Student: How does a helical minibinder grip a site where greasy side chains and exposed backbone lie among charged residues? The target is a universal stress protein from a Chromatiales bacterium.

Target sequence: MTTDIPPYKKIVVAIDFSTSSKQVAARALDIAGRNSAEITLLHAVEYLSPLAFGDELIPSPDWLLVEEQLLKQGESSLLAFAKEMGMDEATRVVPYGPPSHEIVAAAKEKSADLIIMGAHGRRGLQRLLGSTASSVINHATCDVLAVRLES

Starting binder, 72 residues: PSREEIIELQKQVFREFSAEDRAALIFFKLLQILEGVNYEFMPPEHQEVYDELMDLVEEKLMKKIEELEANQ

Tutor: It has to cover the nonpolar surface while finding partners for any polar groups it shields from water. All structures and binding outcomes here are computed rather than measured. Each design is built on, and compared with, the best so far, which we call the reference.

Student: What happens with R22H/D51W in the binder?

Tutor: Predicted affinity falls. Binder Arg22 makes a salt bridge with target Glu56, and binder Asp51 lies against target Arg122 and Arg123. Both swaps give up a complementary charge, a plausible cost, though the new contacts are uncertain.

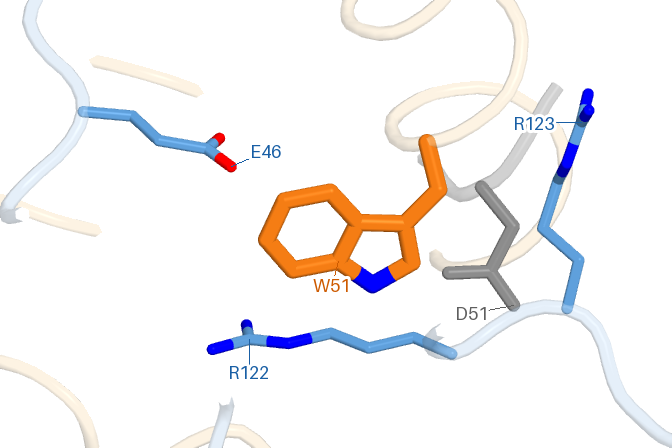
D51W near target Glu46, Arg122 and Arg123, with the old side chain gray, the new one orange and target residues blue. Only one of the repeated predictions is pictured each time, with dashes for its possible hydrogen bonds; the description keeps to bonds found in a majority of the models.

Student: And I6M/R22N/E48D/I65L?

Tutor: That design ranks lower, with no reliable placement. In the reference, binder Ile6 rests on target Pro98 and binder Ile65 on target His101, while binder Glu48 has no lasting contact. The Arg22 charge is removed again, but reshaping either isoleucine could also matter.

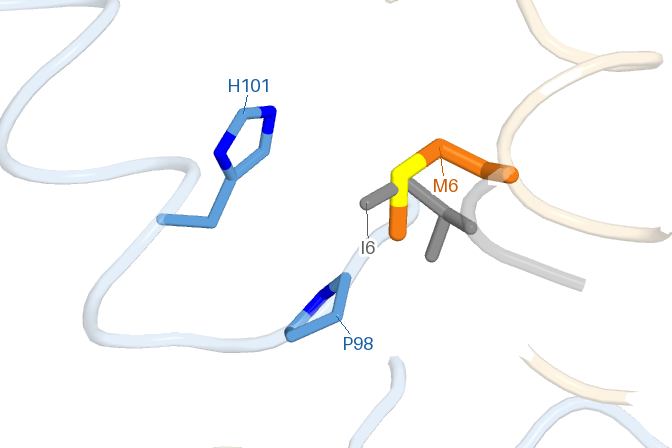
I6M, laid onto the reference pose, beside target Pro98 and His101.

Student: What about K29L alone?

Tutor: Predicted affinity is about unchanged, so the reference stays. Binder Lys29 forms a salt bridge with target Glu46, hydrogen-bonds to the backbone of target Leu48 and touches target Phe53. Leucine instead lies against target Tyr47, Pro50 and Phe53. Nonpolar packing seems to make up for the lost polar bonds.

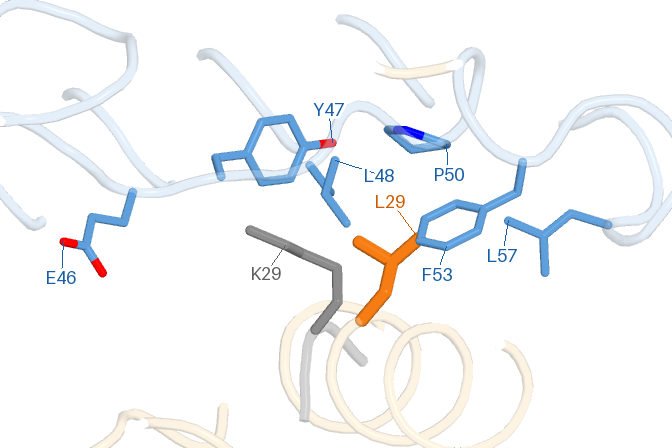
K29L among target Glu46, Tyr47, Leu48, Pro50 and Phe53.

Student: How does I7F/D55V fare?

Tutor: The pair is predicted to diminish binding. Binder Ile7 sits against target Leu51, while binder Asp55 only grazes target Arg123 and Ser131. A ring might crowd the leucine, or valine might suit its polar neighbours poorly; the model is too uncertain to say.

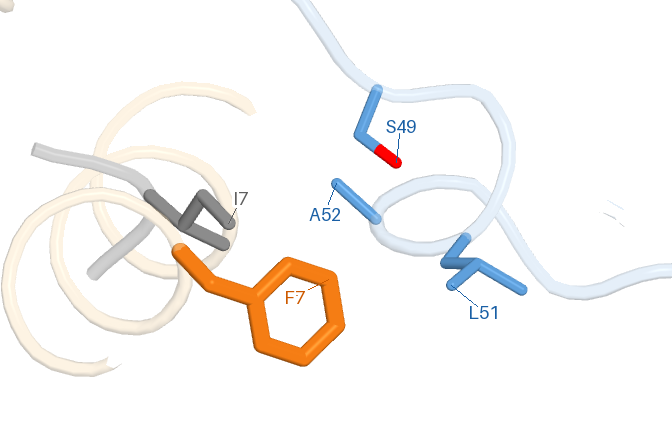
I7F beside target Ser49, Leu51 and Ala52.

Student: And I33V/Y39I?

Tutor: It ranks about level and is not kept. Binder Val33 retains the isoleucine's contact with target Val66 and adds target Leu70. Binder Ile39 only brushes target Arg122, where tyrosine rests against it. Small gains and losses may cancel.

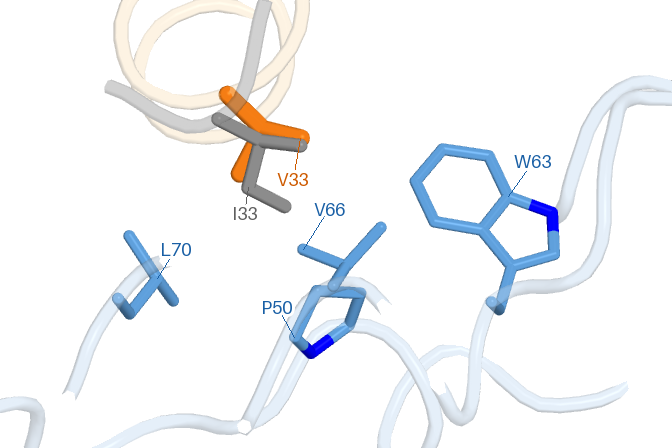
I33V with target Pro50, Trp63, Val66 and Leu70.

Student: What does L25Y/K29D do?

Tutor: Predicted affinity falls, and no clear binding arrangement emerges. Binder Leu25 meets target Leu48, where tyrosine may be too bulky or polar. Aspartate at binder position 29 could repel target Glu46, the lysine's partner. Either could be responsible.

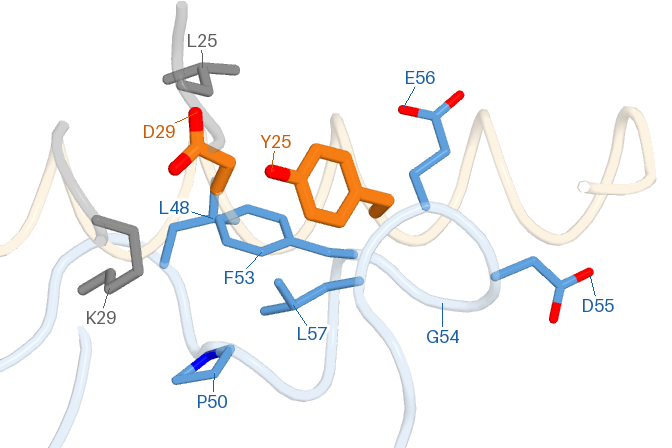
L25Y/K29D, overlaid on the reference pose, near target Leu48, Pro50 and Phe53.

Student: What about E58D/E69R?

Tutor: This ranks lower. Binder Glu58 hydrogen-bonds to target Ser100, Ser131 and Thr132, including backbone groups, whereas binder Glu69 has no stable contact. Aspartate keeps the charge but is a carbon shorter, so it may not reach. That is an inference, as the swaps come together and the new geometry is unresolved.

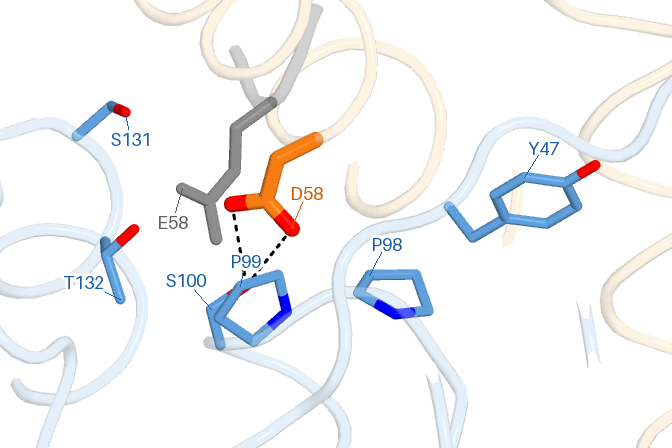
E58D beside target Ser100, Ser131 and Thr132.

Student: And Q32L/I33F/D51L/D55L?

Tutor: Together they are predicted to diminish binding, with no dependable structure. In the reference, binder Gln32 touches target Leu70 and binder Ile33 touches target Val66. Both binder aspartates lie near target Arg123, so leucines there may be a poor match, but no single swap can be blamed.

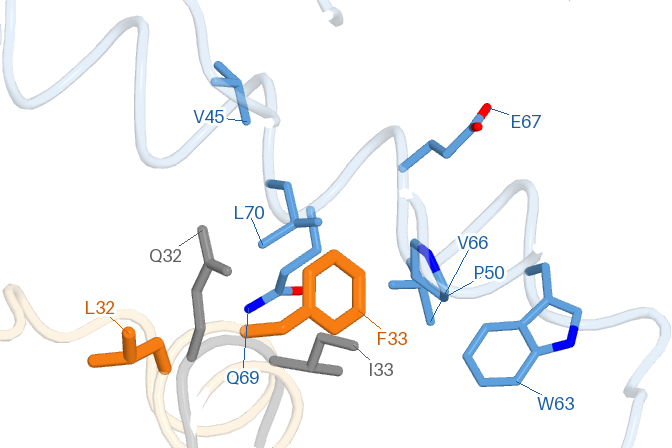
Q32L/I33F, placed on the reference pose, near target Trp63, Val66 and Leu70.

Student: How about K11R/F14V?

Tutor: Predicted affinity rises, and this becomes the reference. Binder Arg11 keeps the lysine's contact with target Ala52 and adds a hydrogen bond to the backbone of target Leu51. Binder Val14 still touches target Phe53, as the phenylalanine does. On the second helix, binder Leu25, Leu30 and Ile33 gain contacts with target Phe53, Leu57 and Trp63 respectively, while binder Pro1 eases off target His101. The new bond, closer seating, or both may help.

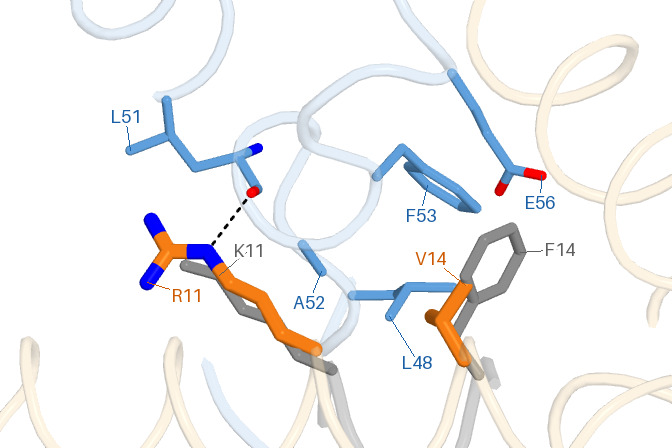
K11R/F14V with target Leu48, Leu51, Ala52 and Phe53.

Student: What does K29V do on that reference?

Tutor: Predicted affinity holds steady, so the swap is not adopted. Valine loses the lysine's hydrogen bond to the backbone of target Leu48, but nestles against that residue and keeps touching target Pro50. As with leucine, the trade looks even.

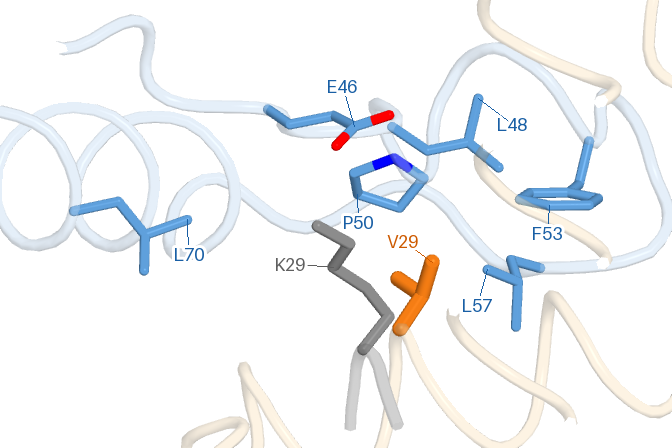
K29V near target Leu48, Pro50 and Phe53.

Student: And R3E/L25F/Y39F/L61V?

Tutor: It ranks far lower and cannot be placed reliably. Binder Arg3 forms a salt bridge with target Glu67, so reversing its charge could bring repulsion. The other swaps alter packing residues: binder Leu25 on target Leu48 and Phe53, binder Tyr39 on target Arg122, and binder Leu61 on target Pro98. The damage may be shared.

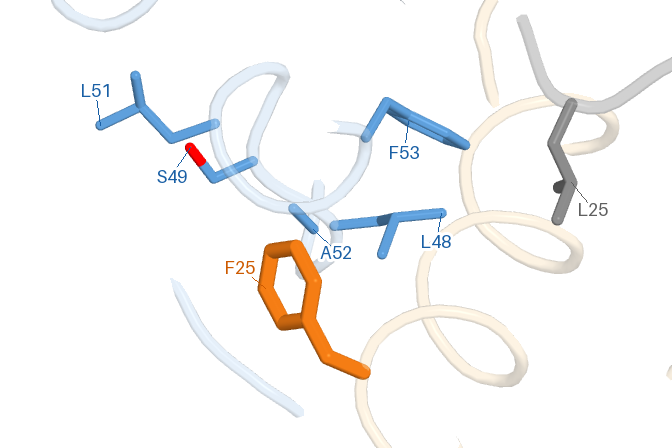
L25F, superimposed on the reference pose, near target Leu48 and Phe53.

Student: What comes of Q10Y/E66H?

Tutor: Predicted affinity falls. Binder Gln10 hydrogen-bonds to the backbone of target Tyr47 and Ser49, and binder Glu66 hydrogen-bonds to target His139. Tyrosine probably cannot copy the amide's donor and acceptor geometry, though the new contacts are unknown and histidine may contribute too.

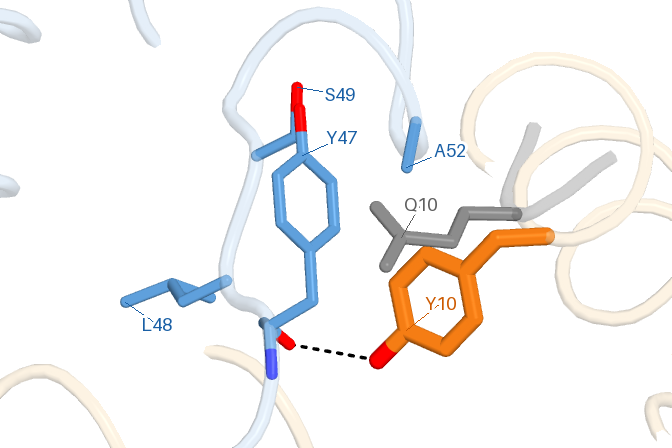
Q10Y beside target Tyr47, Leu48 and Ser49.

Student: What about P1M/K29V/N38E/H46D?

Tutor: This design ranks higher, and all four swaps enter the reference. Binder Val29 again exchanges a backbone hydrogen bond for packing against target Leu48. Binder Pro1 only skims target His101, methionine has no steady contact there, and binder positions 38 and 46 have none before or after. Elsewhere, binder Ile6 gains target Tyr96 and binder Ile26 gains target Leu57. Since K29V alone is neutral, the contacts do not really explain the gain.

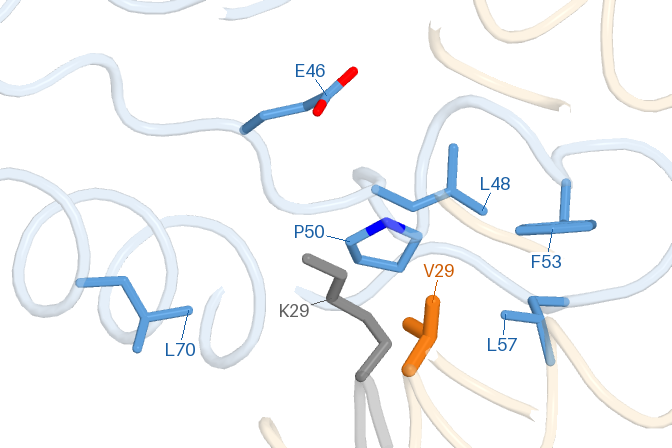
K29V among target Glu46, Leu48, Pro50, Phe53 and Leu57.

Student: And E58P?

Tutor: Predicted affinity falls steeply, leaving no trustworthy structure. Although close to the like charge of target Glu46, binder Glu58 hydrogen-bonds to target Ser100 and Thr132 in the reference. Proline cannot make those side-chain bonds and may also distort the third helix. Along with the aspartate design, this suggests that glutamate's reach and polar tip both matter.

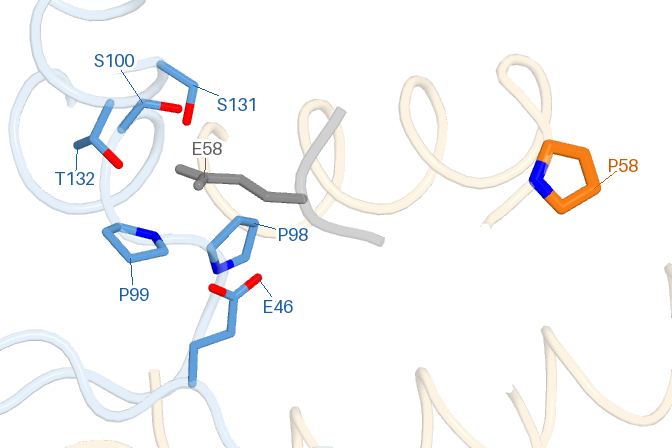
E58P, laid onto the reference pose, near target Glu46, Ser100 and Thr132.

Student: What does I33F do by itself?

Tutor: It is predicted to boost binding greatly, giving a new reference. Binder Ile33 touches target Pro50 and Val66; phenylalanine keeps both and also reaches target Tyr47, Trp63, Glu67 and Leu70. The ring appears to fill a largely nonpolar hollow that isoleucine and valine only partly occupy. The earlier loss with this swap probably reflects its companion swaps or the different background.

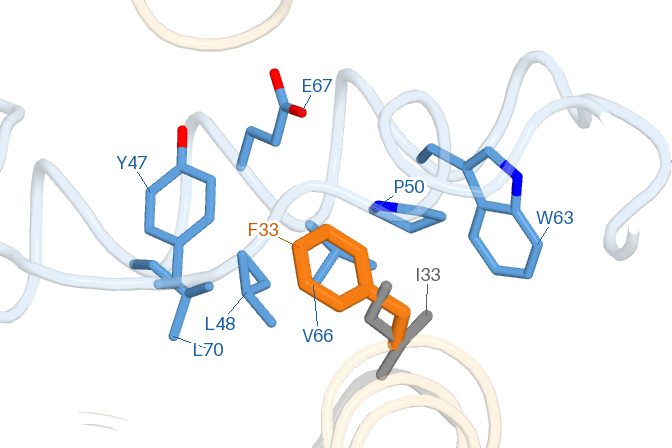
I33F among target Tyr47, Pro50, Trp63, Val66, Glu67 and Leu70.

Student: And V29K?

Tutor: That ranks far lower, so valine stays. Binder Val29 lies against target Leu48, Pro50 and Phe53. Lysine still touches Leu48 and regains the bond to its backbone, but loses the other two, and binder Phe33 loses target Glu67. Since lysine and valine tie in an earlier background, the preference seems to depend on context, perhaps because a charge fits poorly near the new ring.

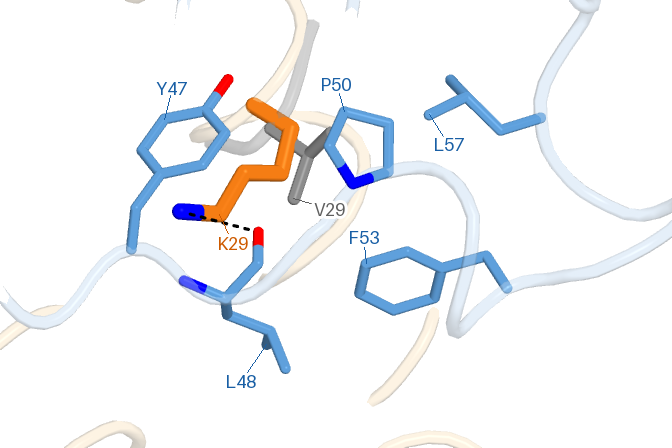
V29K beside target Leu48, Pro50 and Phe53.

Student: Which design is best overall?

Tutor: The one carrying P1M/K11R/F14V/K29V/I33F/N38E/H46D. It ranks far higher than the start, and its interface is predicted with confidence.

Final binder: MSREEIIELQRQVVREFSAEDRAALIFFVLLQFLEGVEYEFMPPEDQEVYDELMDLVEEKLMKKIEELEANQ

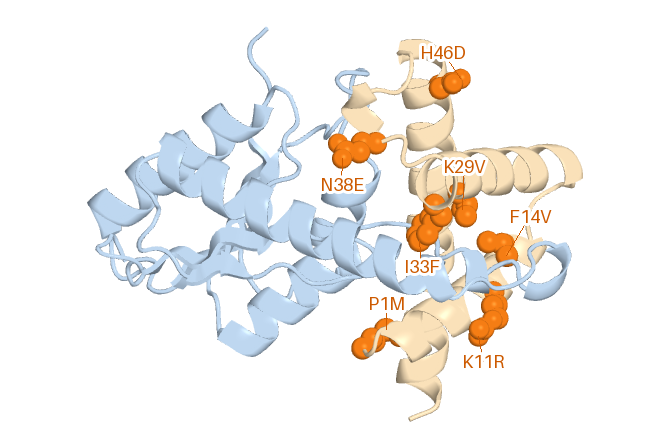
The final complex, with the target pale blue, the binder pale orange and side chains that differ from the start as orange spheres.

Student: So what does this target want from a binder?

Tutor: The predictions favor a nonpolar centre. The clearest gain is phenylalanine at binder position 33, facing target Tyr47, Pro50, Trp63, Val66 and Leu70, with valine alongside at binder position 29. Aliphatic binder residues Val14 and Leu25 cover target Leu48 and Phe53.

Around that centre, they favor polar groups with suitable reach: binder Gln10 and Arg11 for the target backbone, and binder Glu58 for target Ser100 and Thr132. In the final model, binder Arg3 and Arg22 pair with target Glu67 and Glu56, and binder Asp51 and Asp55 with target Arg122 and Arg123, though the support for these charges comes from combined swaps.

The predictions most clearly disfavor proline at binder position 58, and lysine at 29 once Phe33 is present. Designs that remove or reverse the surrounding charges, or put aromatic rings at binder positions 7, 10 or 25, also rank lower, although none of those swaps is tested alone.